# Editing a nanobody against a Nif3-like protein

The target was the Nif3-like dinuclear metal center hexameric protein from Pseudomonadota, possibly a single domain of it.

Target sequence: MLQPARFKDYGPNGLQVEGRERIRRIVSGVTASRALIDAAIADGADAVFVHHGLFWRGQDGRVTGWMKQRLQRLLAHDINLFAYH

Starting nanobody, numbered sequentially along the chain: QVQLQESGGGLVQPGGSLRLSCAASGRIFRGRAMGWFRQAPGKGREFVASISSSGGSTDYTDSVKGRFTISRDNAKNTMYLQMNNLKPEDTATYYCARTLVVFGRVHEQFVSHWGQGTQVTVSS

All structures and binding effects described here were predicted by computer, and none was measured in a laboratory.

## The E21–I23 segment of the target

The CDR1 edit A33K came out far behind the starting design in the prediction. The binder's A33 had only grazed the target's E21, and with lysine there the complex could not be modelled with confidence. A positive charge might seem a natural partner for a glutamate, but the long side chain may have lacked room.

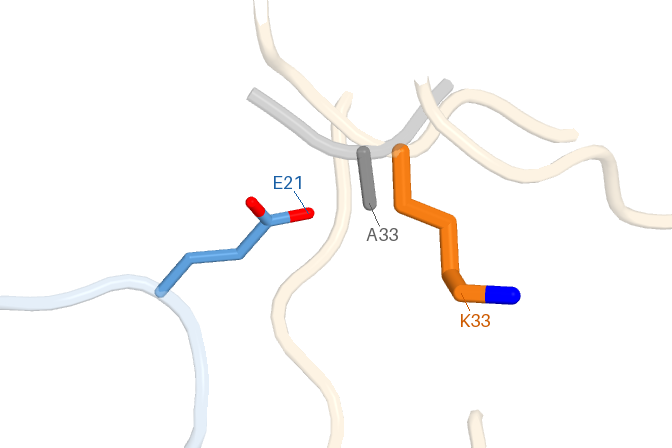
A33K beside the target's E21, with the old side chain gray, the new one orange and target residues blue, as in the other close-ups. Dashes in these pictures mark polar contacts in a single prediction; the description keeps to bonds found in a majority of the models.

With V102L in CDR3, the design fell behind the start in the prediction. Valine had rested against the target's I23, whereas leucine gave no reliable pose. Both are hydrophobic, so shape probably mattered: valine is shorter and branches next to the backbone, which suits an extended chain.

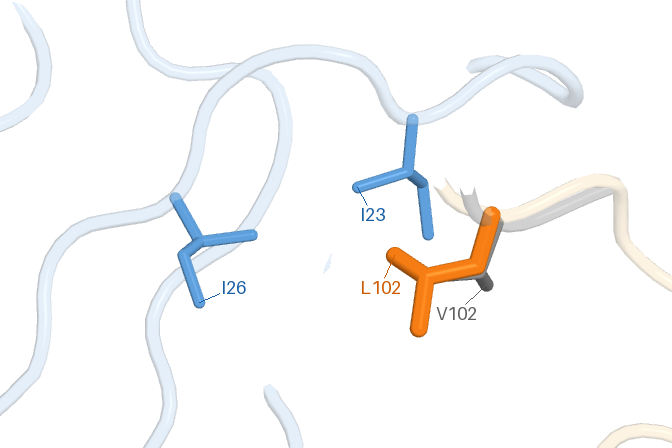
V102L with the target's I23 and I26.

S53L, in CDR2, also came out behind the start in the prediction. The serine had formed a hydrogen bond with the target's E21, which a leucine side chain cannot do. The binder's placement became uncertain, perhaps because a bulky nonpolar group now faced a charged one. None of these edits was kept.

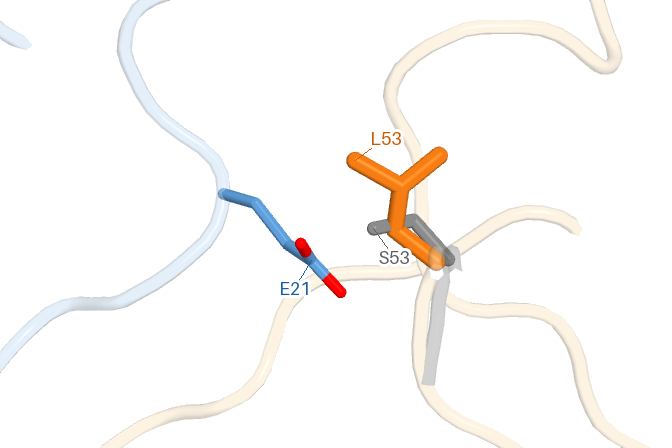
S53L with the target's E21.

## CDR3 and the surface around F82

L100W came out ahead of the start in the prediction and became the best design so far. The CDR3 leucine had lain against the target's L15, E21 and F82. Tryptophan kept those contacts, reached E18, I23 and N80, and made hydrogen bonds to N80 and the backbone of R20. Its broad ring system, with a polar NH, appeared to suit a hydrophobic site with a polar rim. Elsewhere, the binder's S53 gained a backbone hydrogen bond to the target's E21 and its F110 met the target's F49, while its V101 lost touch with the target's R22.

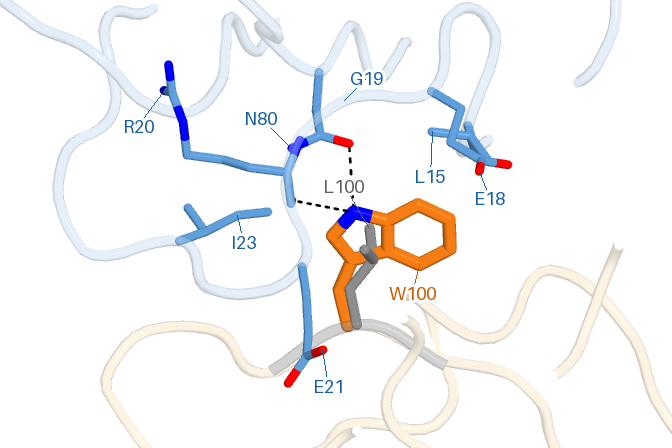
L100W among target residues including L15, E21, I23 and N80.

Adding A33T+F110W put the design far ahead of L100W alone in the prediction, and both edits were carried forward. Where alanine had simply leaned on the target's E21, threonine made hydrogen bonds to it through backbone and side chain. In CDR3, F110 had contacted the target's F49 and F82. Tryptophan extended this to F7, Y10, G11 and P12 and hydrogen-bonded to the backbone of Y10.

The binder's V102 and F103 also reached the target's F7, and V101 regained its contact with R22, although W100 gave up its contacts with E18 and R20. Better hydrogen bonding and broader aromatic burial were both plausible causes, but the gain could not be divided between the edits.

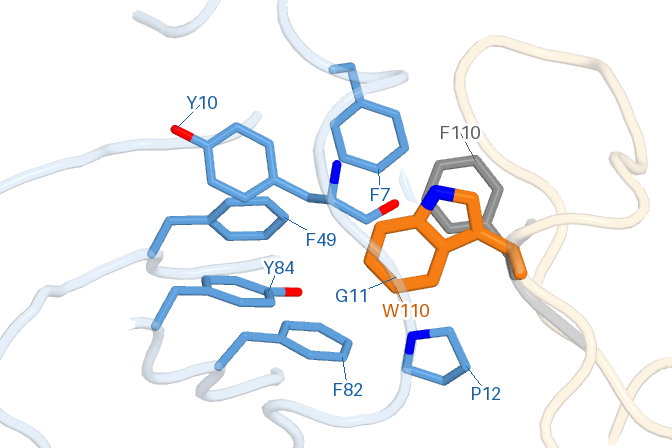
F110W with the target's F7, Y10, P12, F49 and F82, the old binder laid onto the new pose.

## Along the target's E18–I23 stretch

V101Y, in CDR3, came out behind the best design so far in the prediction and was dropped. Like valine, tyrosine paired its backbone with those of the target's E21 and I23 and lay against R22. The larger ring thus found no new partner, and the neighbouring binder residue V102 lost contact with I23. The extra bulk may have disturbed the seating of the loop.

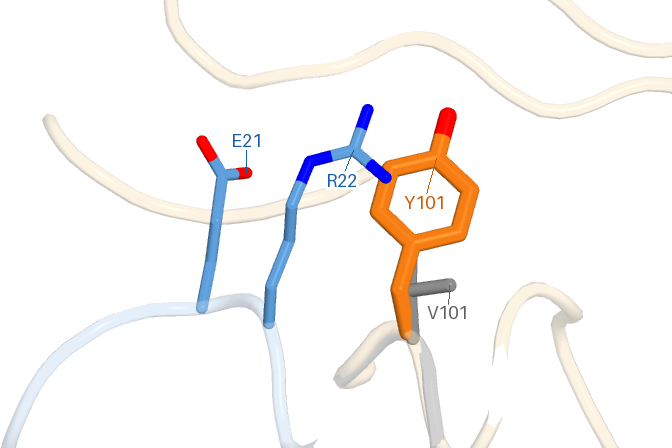
V101Y with the target's E21 and R22.

The CDR1 edit G31K came out about level in the prediction and was not adopted. Glycine and lysine alike scarcely reached the target's E21. A charge with no close partner would be expected to contribute little.

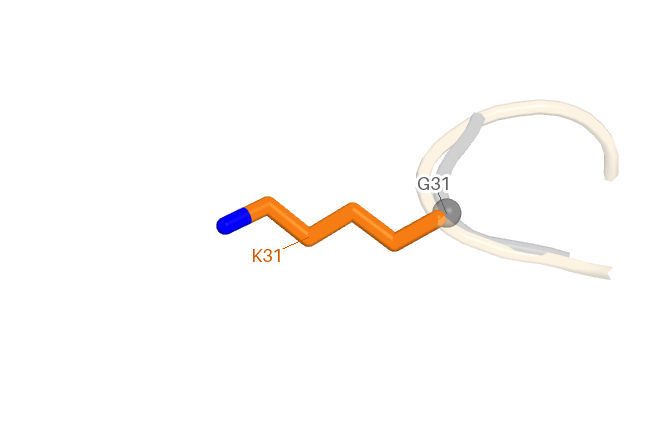
G31K, with no target residue near enough to be drawn.

## CDR3 positions 100 and 110

W100L+W110F, which restored the starting residues at these positions while keeping T33, landed far behind the best design so far in the prediction. Leucine still touched the target's L15, E21 and F82 but lost I23 and the hydrogen bond to N80. Phenylalanine retained only a faint contact with F82. The pose shifted, the binder's R32 no longer lay against the target's E18, and S53 lost its hydrogen bonds to E21. The tryptophans, taken together, seemed to hold the other loops in position as well, and both were retained.

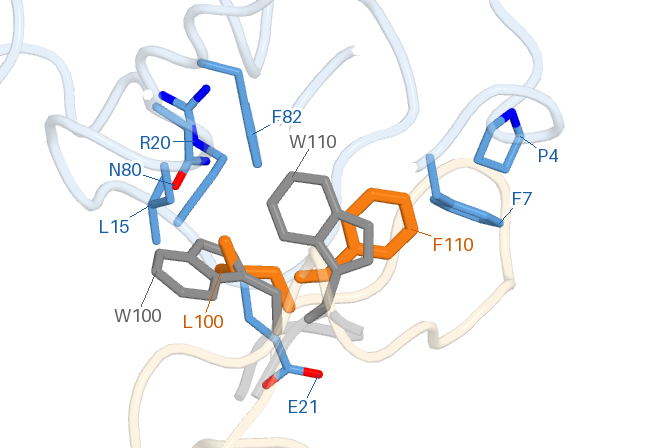
W100L+W110F with target residues including F7, L15, N80 and F82.

## CDR1 and the edges of the site

T33R came out far behind in the prediction. Arginine replaced threonine's hydrogen bonds to the target's E21 with a salt bridge, but it also brought positive charge close to the target's R22. A further salt bridge, from the binder's D59 to R22, appeared, while the binder's R32 lost contact with E21 and W110 with F7. Taken with A33K, this suggested that a long positive side chain fitted poorly here, through crowding, repulsion or both. T33 stayed.

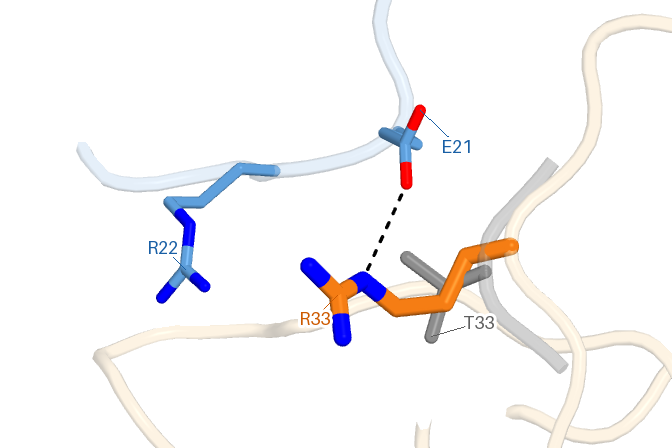
T33R with the target's E21 and R22.

The small CDR3 edit S112A left the design far behind the best so far in the prediction. Serine had sat against the target's P12, which alanine only brushed. The binder's W100 regained the target's E18 and R20 but lost F82, and the binder's R32 and S53 each lost an interaction with E21. The serine hydroxyl may have helped to set the shape of the loop, so it was kept.

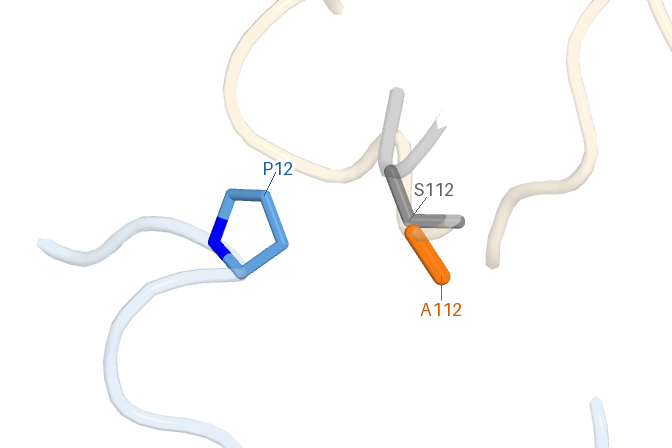
S112A with the target's P12.

R32Y likewise came out far behind in the prediction and was discarded. The CDR1 arginine had formed a salt bridge with the target's E18, hydrogen-bonded to the backbone of G19 and lain against E21. Tyrosine touched and hydrogen-bonded only to E18. A neutral, rigid ring apparently could not replace a flexible, charged side chain along this acidic loop.

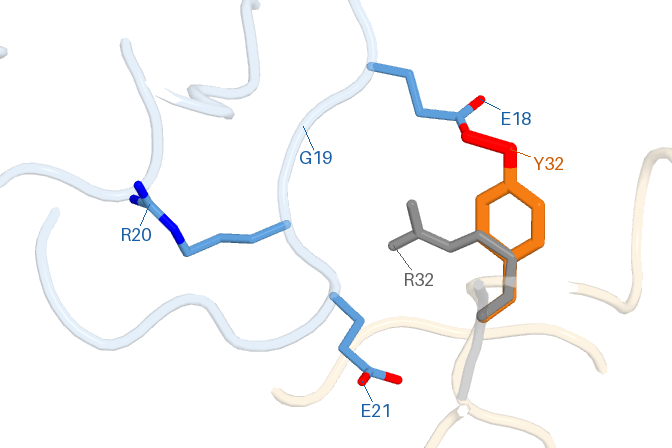
R32Y with the target's E18, G19, R20 and E21.

In the prediction, T33R+S53Y fell far behind the best design so far. Arginine kept the backbone hydrogen bond to the target's E21 and added a salt bridge, but again approached the like-charged R22. Tyrosine lost serine's hydrogen bonds and had little contact with E21. Since T33R had been strongly unfavorable alone, the cost of S53Y could not be judged, and neither edit was kept.

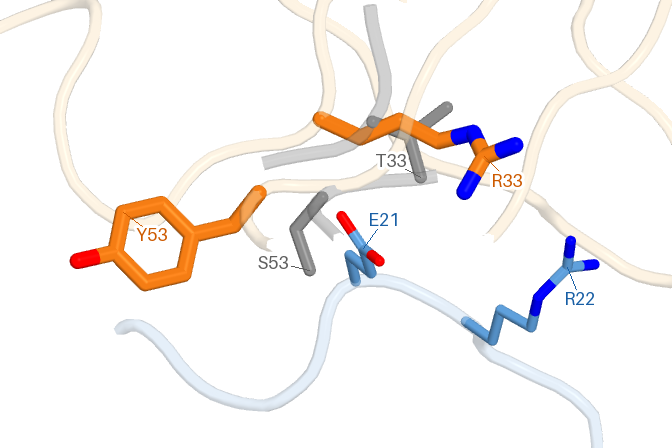
T33R+S53Y with the target's E21 and R22.

V111I, which added a single carbon in CDR3, came out far behind in the prediction and was set aside. Both side chains made only marginal contact with the target's P12, so the contacts did not explain the result.

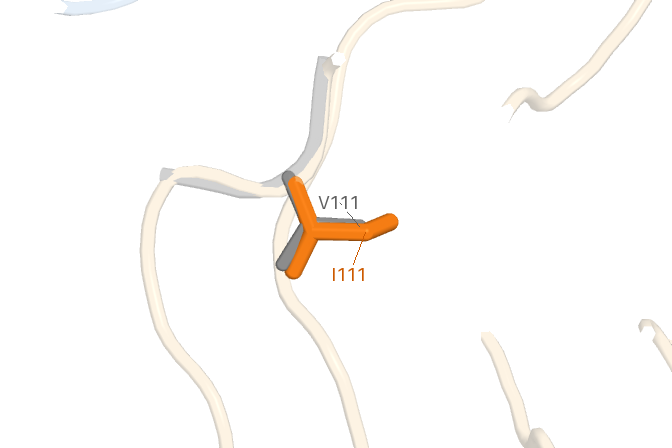
V111I, with no target residue within drawing range.

## CDR2 and the target's F7–P12 region

With S52I in CDR2, the design came out roughly even with the best so far in the prediction. Serine had hardly met the target's E21, while isoleucine settled against R22. Meanwhile, the binder's W110 gained a hydrogen bond to the backbone of the target's F7, and Q109 lost one to the backbone of Y10. These small changes may have offset one another, and S52 remained.

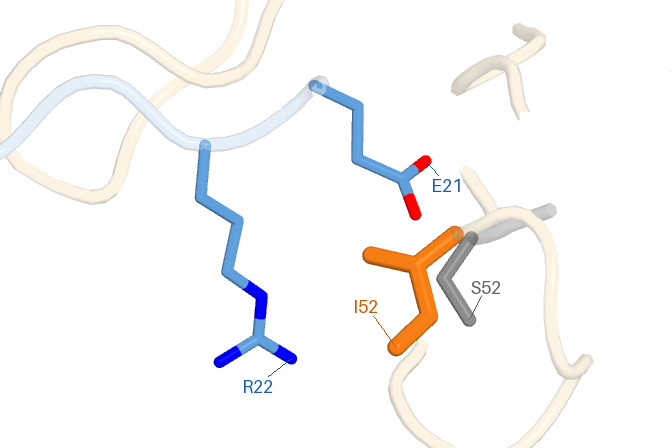
S52I with the target's E21 and R22.

Q109E, in CDR3, came out ahead in the prediction and became the best design so far. Glutamine had hydrogen-bonded to the backbone of the target's F7, K8 and Y10. Glutamate lost those bonds but stayed against K8. The binder's H107 now contacted the target's F7 and K8, and W110 hydrogen-bonded to the backbone of F7 while ceasing to lie against Y10. This rearrangement may have fitted the target's helix better. Attraction between glutamate and lysine could also have helped, although no salt bridge was modelled.

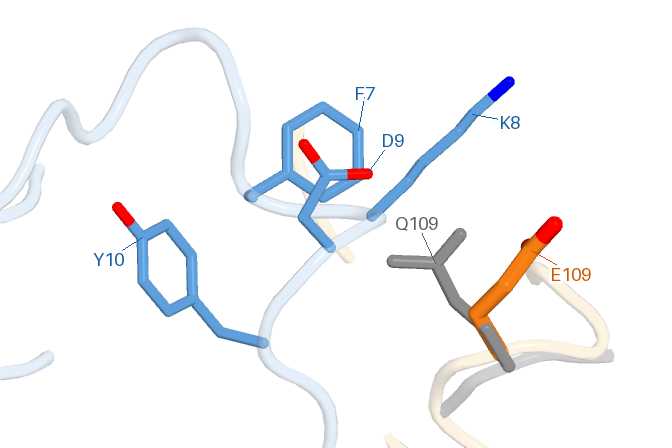
Q109E with the target's F7, K8, D9 and Y10.

S53N+H107K came out far behind the Q109E design in the prediction. Asparagine preserved the backbone hydrogen bond to the target's E21 but not the one from the side chain. In CDR3, histidine had rested on the target's F7 and K8, whereas lysine found no lasting partner, possibly because K8 repelled it. The binder's E109 lost K8, and W110 exchanged its hydrogen bond to F7 for contact with Y10. Either edit could have been responsible, and both were dropped.

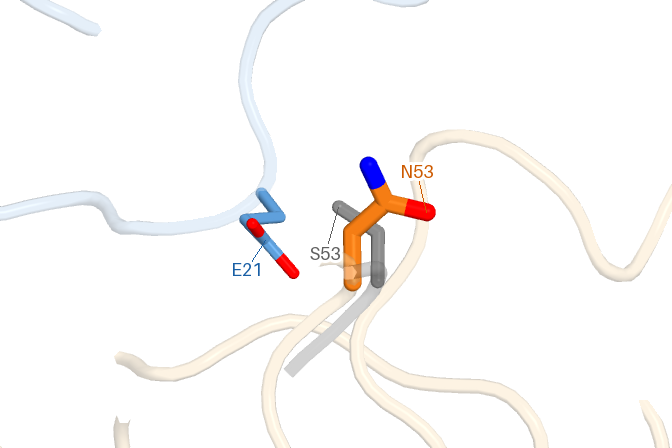
S53N with the target's E21.

S57T+S112V was also far behind in the prediction and was not kept. In CDR2, threonine remained as distant from the target's R22 as serine had been. Valine at 112 still lay against the target's P12, and the binder's W100 gained closer contact with N80, so the contacts offered no clear cause. Valine, like alanine, lacked the hydroxyl of S112, but a role for S57T could not be excluded.

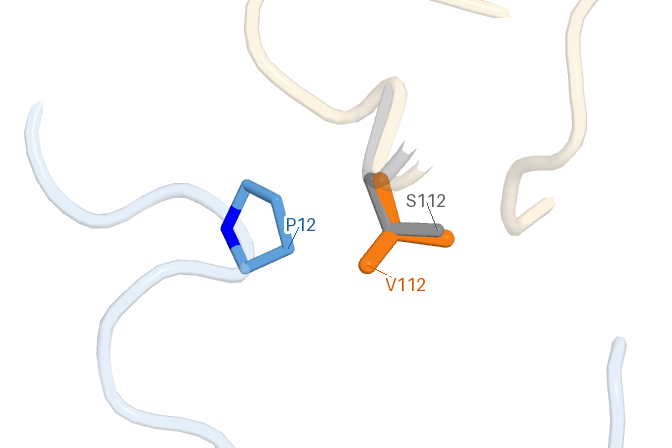
S112V with the target's P12.

## The resulting interface

The best design overall carried A33T+L100W+Q109E+F110W. It came out far ahead of the start in the prediction, with a confidently modelled interface.

Its sequence: QVQLQESGGGLVQPGGSLRLSCAASGRIFRGRTMGWFRQAPGKGREFVASISSSGGSTDYTDSVKGRFTISRDNAKNTMYLQMNNLKPEDTATYYCARTWVVFGRVHEEWVSHWGQGTQVTVSS

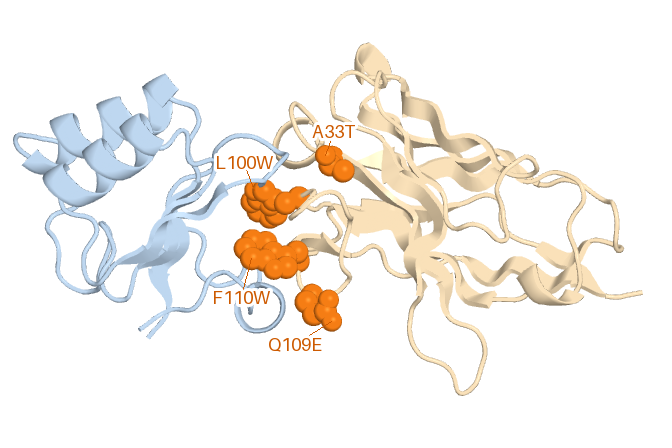
The whole final complex, with the target pale blue, the binder pale orange and the side chains that differ from the start as orange spheres.

The predictions favored large aromatic side chains on the target's hydrophobic surface. The binder's W100 covered P12, L15, I23 and F82 and hydrogen-bonded to N80, while W110 covered F7, G11, P12, F49 and F82. Between them in the loop, the binder's V101 and F103 paired backbones with the target's E21–I23 segment, with compact valines preferred at 101 and 102.

On the target's acidic loop, the predictions favored the binder's R32 facing E18, which R98 also bridged, and small hydroxyl side chains at 33 and 53 facing E21. Near the target's F7 and K8, they favored the binder's E109, accompanied by H107. Binder positions 31 and 52 tolerated the edits tried, without benefit.

The predictions argued against long positive side chains at binder position 33, bulky hydrophobic ones at 53, and loss of the charge at 32. They also disfavored returning both tryptophans to smaller residues, and the conservative edits tried at V111 and S112, which were costly despite lying at the margin of the interface.